# Side-chain edits to a minibinder against a bacterial CPCC domain

A glutamate on a strand of the target, a bacterial cysteine-rich CPCC domain-containing protein, places a negative charge among the hydrophobic side chains of the binding site. A 63-residue minibinder lays two helices across this surface. All structures and effects on binding described here are computed, not measured.

Target sequence: MKKIALNEYCPCCGYNSFDPEKRLELEICQICYWEDDPLQFNDPKLEYSCNLVSLEQAQKNFDEIGVSFHDMKMYCRKITKEDKRNPAW

Starting binder: GLEEAERALEIAKAAYLAVLRQYLADQRNGGRTVSVEILRAYQAVSRPHRDIVRDLRYRLRLQ

Co-folded model of the target and the binder:
């Protein structure tokens, strides 16, 4: 089941961190610090691109420690009640 | 300062995105305009700019 949805939801954490018109333009999710890299979006196992870890690994990291990659935790903002998560998440 | 660093980042990011778009077009169309080595070189140039802007924004939030 592969859906390529270019919407406002970060592919790593599922929160509405992106402008849908600026997807795949290297914008950074402020919640999990995932960089919106077209190569890693199209190949979720690709490592060492704009993000050192793959999208697959970044999703696991977010589930476990709240950030795409551990070194970036201090740069993330807190989730608030105004943040919305993709309902399909 | 931060404004100057952000401008430099946007220039480097725009250059990388242009090369990346051509690379992806090559993959769709069988072209060979941009090699992966060229793409990686532009990517490597943009990374220090991203690091600088990230660190400056972080420092400004702490004040």
């Amino acid at each position: 089941m592969k859906k390529i949805a270019l919407n406002e939801y970060c592919p790593c954490c599922g929160y509405n961190s992106f402008d849908p018109e600026k997807r795949l333009e290297l914008e950074i999710c402020q919640i999990c610090y995932w960089e919106d890299d077209p190569l890693q979006f199209n190949d979720p196992k690709l490592e060492y691109s704009c993000n050192l870890v793959s999208l697959e690994q970044a999703q696991k990291n977010f589930d476990e420690i709240g950030v795409s990659f551990h070194d970036m935790k201090m740069y993330c903002r807190k989730i608030t009640k105004e943040d919305k998560r993709n309902p399909a998440w | 300062g931060l404004e100057e660093a952000e401008r430099a980042l946007e220039i480097a990011k725009a250059a990388y995105l242009a090369v990346l778009r051509q690379y992806l077009a090559d993959q769709r169309n069988g072209g060979r305009t941009v090699s992966v080595e060229i793409l990686r070189a532009y990517q490597a140039v943009s990374r220090p700019h991203r690091d600088i802007v990230r660190d400056l924004r972080y420092r400004l939030r702490l004040q």

That glutamate, target E35, initially pairs with binder R50. Each candidate edits the working design, meaning the best binder so far.

1. R40L and R50L replace two arginines on helix 2: R40 hydrogen-bonds to the backbone of target Y48, and R50 forms the salt bridge with target E35. Versus the working design, this candidate is predicted to bind far worse. L40 makes no lasting contact, and L50 rests against target I28. The lost salt bridge is a likely cause, though the edits are not separated.

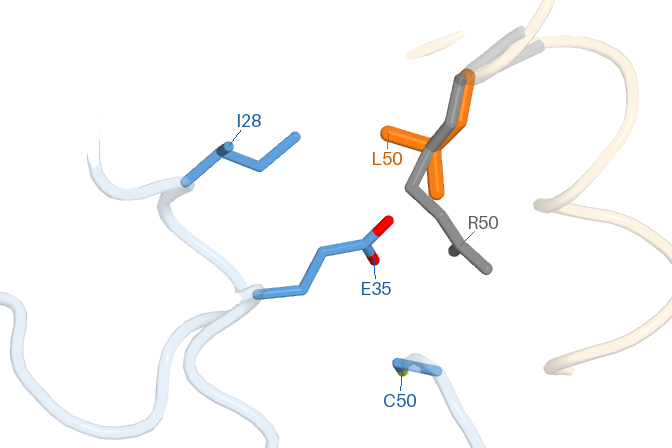
R50L beside target I28, E35 and C50, with the old side chain gray, the new one orange and target residues blue. Throughout, dashed lines are the polar contacts of just the one model drawn; only those that persist from model to model count as bonds in the text.

2. L17Y and Y23E alter helix 1, where L17 lies against target E25 and L26, and Y23 against target L39. The predicted consequence for complex formation is a large loss. The binder cannot be placed reliably, so contacts offer no explanation. Crowding at position 17 or a charge beside a leucine could contribute.

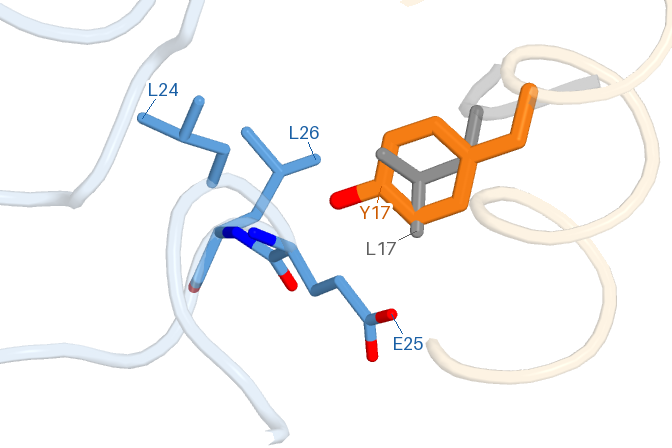
L17Y laid onto the earlier pose, near target L24, E25 and L26.

3. R40F and Q43H replace side chains that hydrogen-bond to a target loop, at the Y48 backbone and S49 respectively. Introduce them and what you get is a decline in predicted binding. F40 has no steady partner, and H43 leans on target C50. Both hydrogen bonds disappear, and the new packing presumably cannot compensate.

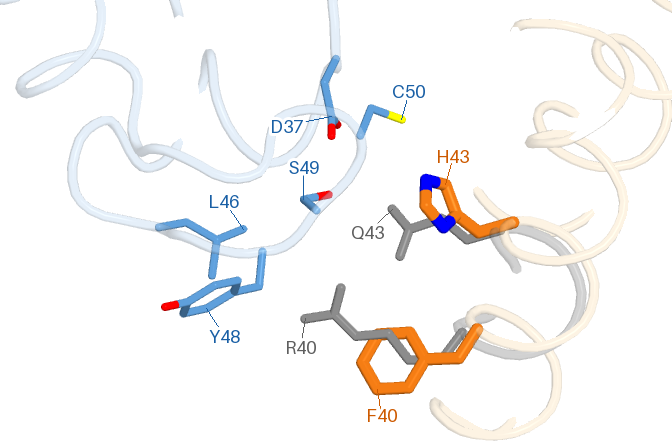
Q43H and R40F with target Y48, S49 and C50.

4. R40Y replaces the arginine bonded to target Y48, while Y58F removes the hydroxyl from a helix 2 ring lying on target M74 and Y75. Should the binder carry both, its affinity is expected to hold roughly steady. Y40 only grazes target Y48 and S49, and F58 keeps the packing. Neither the arginine's bond nor the hydroxyl seems essential in this combination. The working design is unchanged.

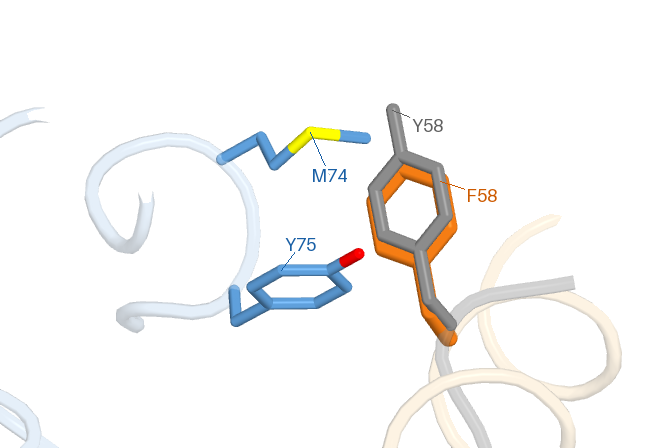
Y58F beside target M74 and Y75.

5. R50N and Y58I change the partner of target E35 and the ring on target M74 and Y75. In their presence, modelled binding appears greatly diminished, and no dependable pose emerges. Asparagine cannot form a salt bridge and isoleucine lacks a flat face, so either edit could be responsible.

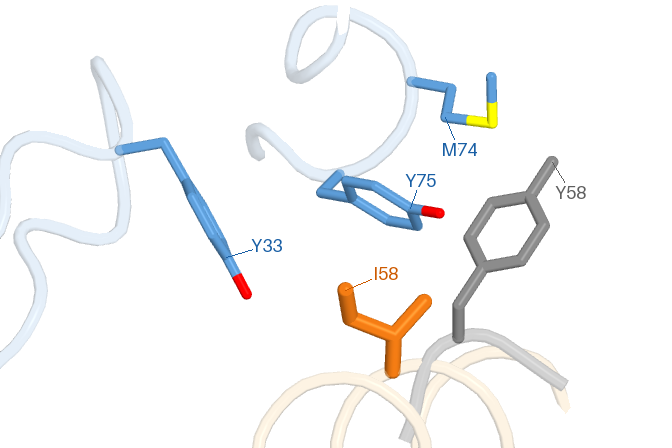
Y58I with target Y33, M74 and Y75.

6. L17R replaces the leucine against target E25 and L26, and L39F enlarges a helix 2 residue that just brushes the target's own L39. Relative to the working design, the pair makes the predicted interaction weaker. R17 forms a salt bridge with target E25, and F39 meets target L26, D37, P38, L39 and C50. However, the binder shifts: its K13 and Y16 lose their packing on target L26, and its L20 leaves target P38. The new contacts seem to cost more useful ones.

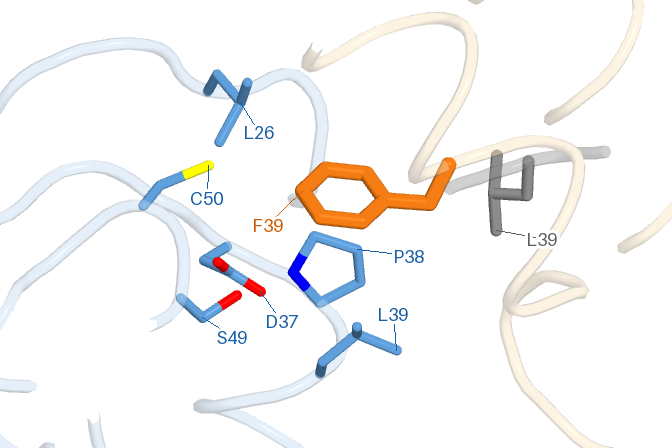
L39F near target L26, P38, L39 and C50, with the old binder laid onto the new pose.

7. R21D reverses a helix 1 charge paired with target E25. R54I replaces a helix 2 arginine that lies on target Y33 and Y75 and hydrogen-bonds to the latter. Versus the working design, this candidate is predicted to bind better. D21 has no steady contact, but I54 nestles among target I28, Y33, M72 and Y75, and binder R50 now also reaches target I28. This nonpolar patch plausibly prefers isoleucine, although neither edit is tested alone. Both are carried forward.

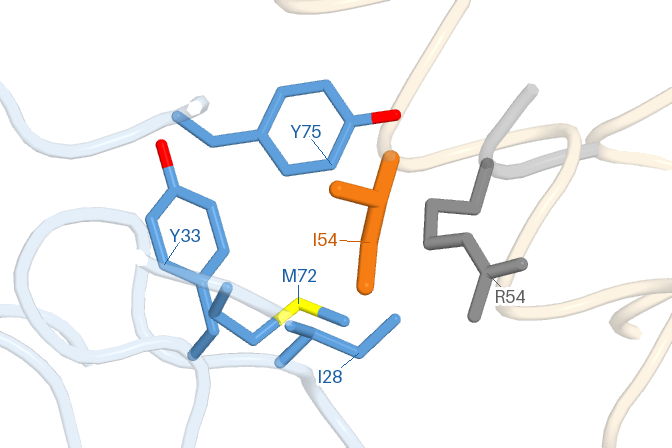
R54I among target I28, Y33, M72 and Y75.

8. R50Y replaces the arginine engaging target I28, E35 and the C50 backbone, while R61T shortens one near the end of helix 2 that bonds to the target Y75 backbone. For complex formation, the computed result is a large loss. The pose is uncertain, but neither replacement supplies arginine's charge or flexible reach, which may explain it.

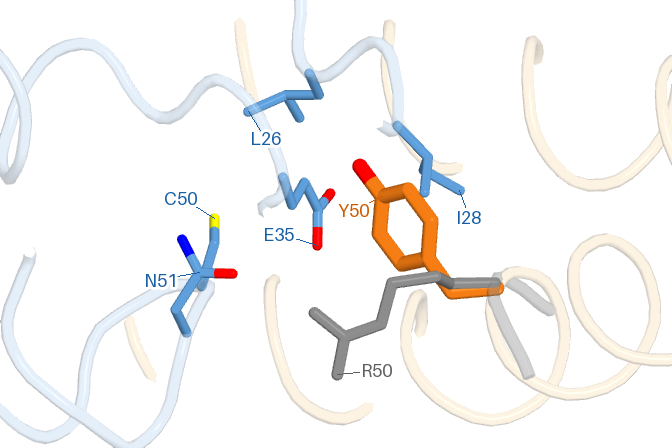
R50Y laid onto the earlier pose, near target I28, E35 and C50.

9. R57E changes a helix 2 residue with no steady target contact, and Y58P removes the ring against target Y75. Introduce these and predicted binding declines steeply. Neither new residue holds the target, and the pose shifts. Binder Y23 and Y42 gain packing, but I54 loses target M72 and D55 loses its hydrogen bond to target Y75. Proline, lacking a backbone NH, may distort the helix.

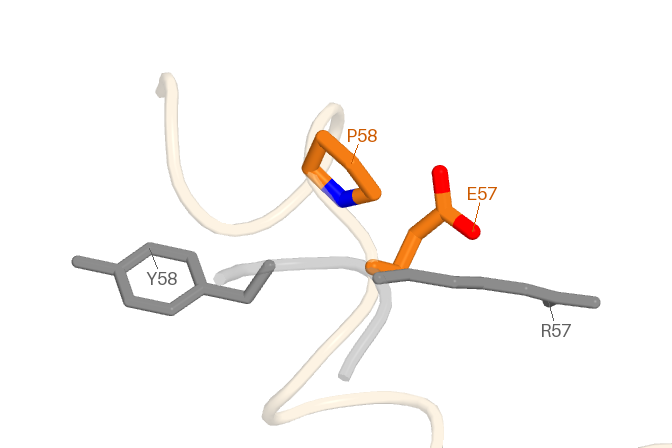
Y58P and R57E, with the old binder laid onto the new pose and no target residue close enough to draw.

10. Y58L and R61D replace residues holding target Y75 through packing and a backbone hydrogen bond, respectively. Should the binder carry them, its affinity is expected to fall sharply. No trustworthy placement results. Leucine may substitute poorly for a ring, and aspartate's side chain cannot donate the bond that arginine does.

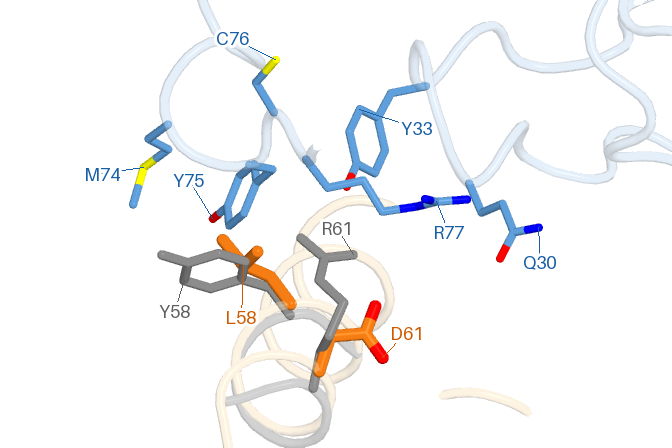
Y58L and R61D laid onto the earlier pose, near target M74, Y75 and R77.

11. On helix 1, Y16R replaces a ring resting on target L26 and C50, and L24V trims a residue that skims target L39. With both present, modelled binding appears much diminished. R16 keeps target L26 and forms a salt bridge with target E35 but loses C50, while V24 remains peripheral. The added charge pair may not make up for the ring, and valine may also weaken the helix.

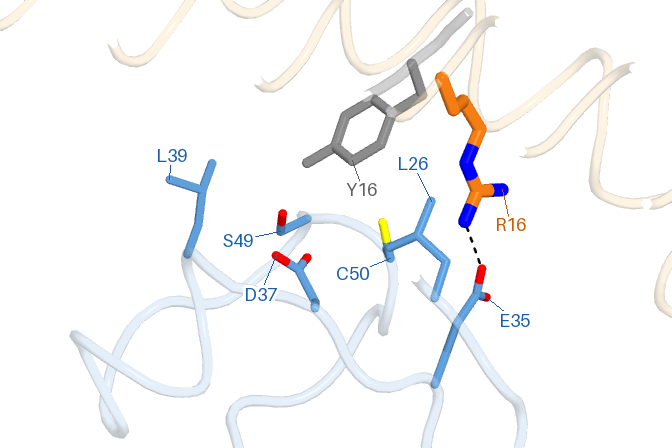
Y16R with target L26, E35 and C50.

12. L9S changes a helix 1 residue without a steady target partner, and Y58F edits the ring on target Y75. Relative to the working design, they make the computed interaction weaker. S9 stays out of contact and F58 lies on target M74 and Y75, but binder R61 loses its backbone hydrogen bond. Since candidate 4 tolerates Y58F, serine may be destabilizing the binder, though the differing backgrounds leave this open.

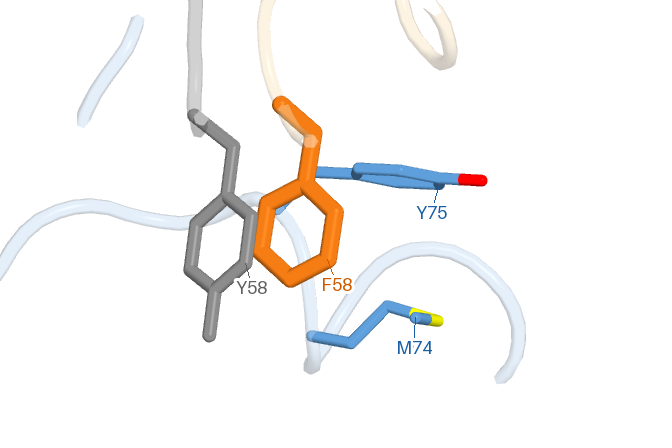
Y58F next to target M74 and Y75.

13. R50D reverses the charge paired with target E35, and R61A removes the side chain bonded to the target Y75 backbone. This candidate is predicted to bind far worse than the working design, and its position on the target is unresolved. Repulsion from the glutamate is plausible, but the lost positive charge is what every replacement of R50 shares.

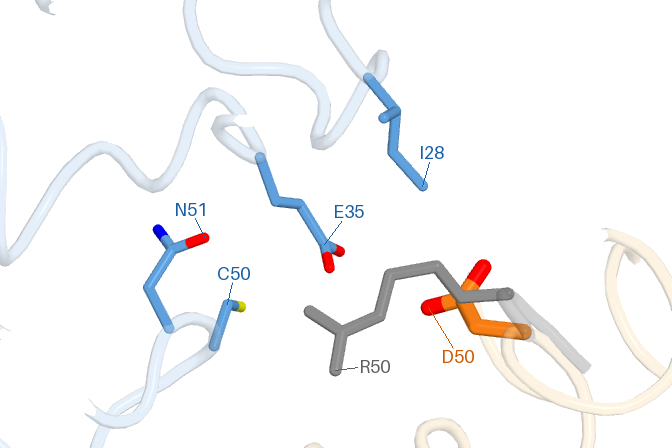
R50D near target I28, E35, C50 and N51.

14. On helix 2, S46Y enlarges a serine with no lasting target contact, and D55E lengthens an aspartate that touches and hydrogen-bonds to target Y75. The predicted consequence for complex formation is a gain. Y46 fits against target L26, E35 and C50 and hydrogen-bonds to E35. E55 keeps the bond to target Y75, and binder Y23 settles on target L39. The new tyrosine probably fills vacant space, although E55 may contribute. Both edits join the working design.

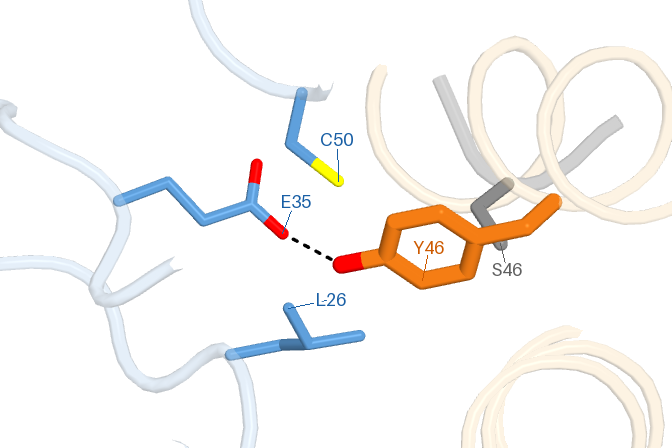
S46Y with target L26, E35 and C50.

15. K13Q replaces a helix 1 lysine that bonds to the target E25 backbone, lies along target L26 and pairs with target E27. I54M changes the residue against target I28, Y33 and Y75. Introduce them and you get a decline in modelled binding. Q13 makes only glancing contact, while M54 trades target I28 for M72. Either the lost polar bonds or the altered packing could account for it.

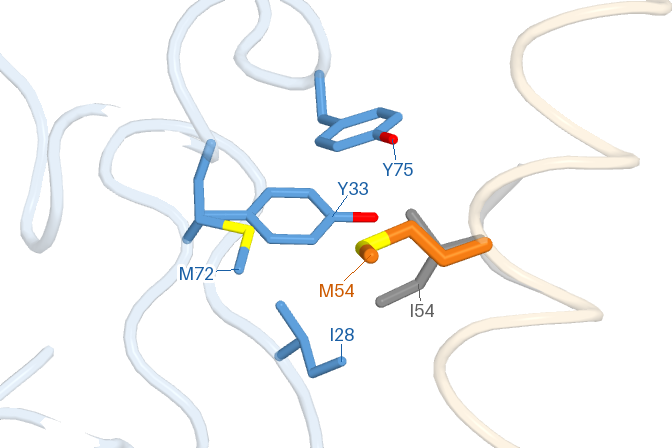
I54M among target I28, Y33, M72 and Y75.

16. L24V and L39N change two binder leucines that lightly touch target L39, with L24 also skimming target P38 and N42. Should the binder carry both, its predicted affinity will fall a long way. V24 stays marginal, N39 bonds to the target S49 backbone, and the pose shifts. Binder Y42 gains a hydrogen bond to target E35 as Y46 loses its own, and Q43 releases target S49. These leucines may help position the helices despite their slight contacts.

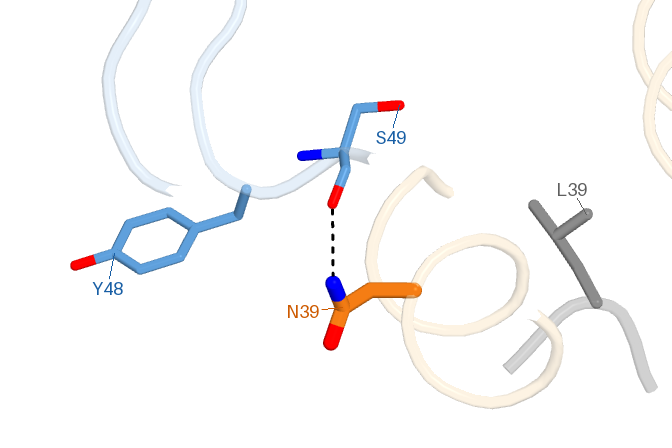
L39N near target Y48 and S49, with the old binder laid onto the new pose.

17. On helix 2, Q43Y replaces a glutamine engaging target S49 and C50, and R47Y an arginine that now only brushes that loop. In their presence, computed binding appears essentially unaffected. Y43 bonds to the target S49 backbone and rests on C50, while Y47 has no steady partner. Binder L24 gains packing as Y16 and Y46 lose some, so the changes may cancel. Neither edit is kept.

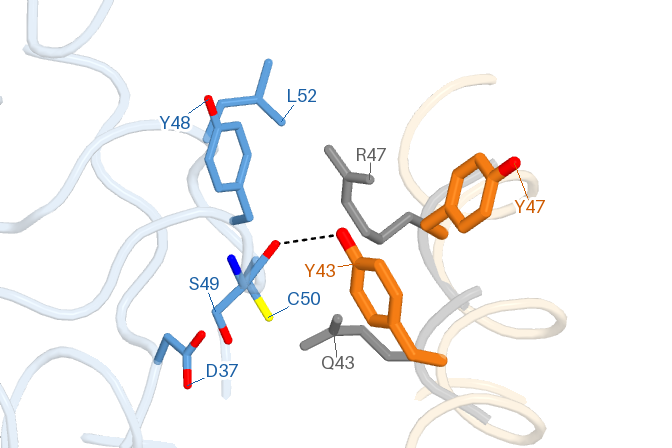
Q43Y and R47Y with target Y48, S49, C50 and L52.

18. L20V shortens a helix 1 residue against target P38 and L39, and Y58W enlarges the ring on target M74 and Y75. Relative to the working design, they make the predicted interaction neither clearly stronger nor weaker. Both positions keep their partners, and binder L17 and L24 add some packing. Preserving each side chain's character seems sufficient here, and the working design stands.

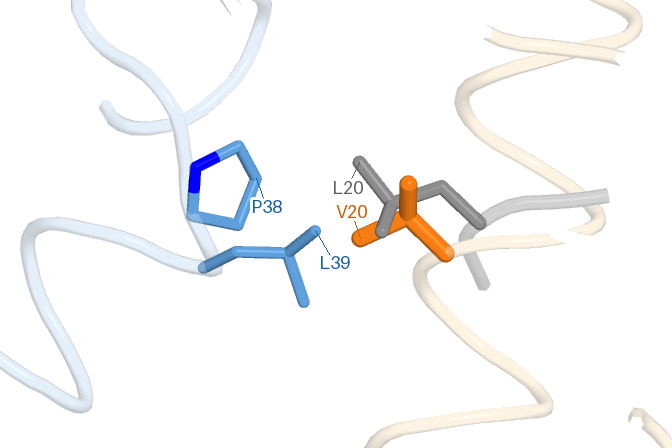
L20V beside target P38 and L39.

The best design overall is candidate 14, which carries R21D, S46Y, R54I and D55E. It is predicted to bind far better than the start, with a confidently modelled interface.

Final binder: GLEEAERALEIAKAAYLAVLDQYLADQRNGGRTVSVEILRAYQAVYRPHRDIVIELRYRLRLQ

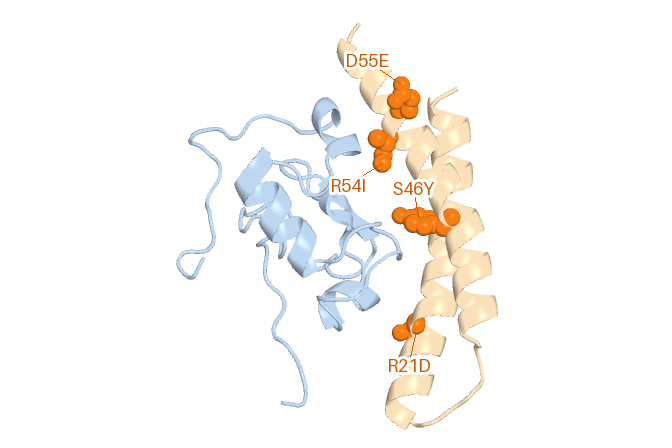
The final complex, with the target pale blue, the binder pale orange and side chains that differ from the start as orange spheres.

On helix 2, the predictions favor arginine at 50 and tyrosine at 46, which surround target E35 with a salt bridge, a hydrogen bond and packing. Around target Y75, they favor a branched hydrophobic residue at 54, a hydrogen-bonding acid at 55, an aromatic ring at 58 and arginine at 61, which finally reaches the target M74 backbone. Position 43 suits a side chain that hydrogen-bonds to target S49. On helix 1, they favor lysine at 13 opposite target E27, with aromatic or aliphatic residues at 16, 17, 20 and 23 covering target L26, P38 and L39.

Because the edits come in pairs, these preferences are inferences. The predictions argue against removing the charge at binder position 50, losing the ring at 16 or 58, and putting proline in helix 2. They also discourage replacing binder L39, since both candidates that do so gain contacts but shift the pose and fare worse.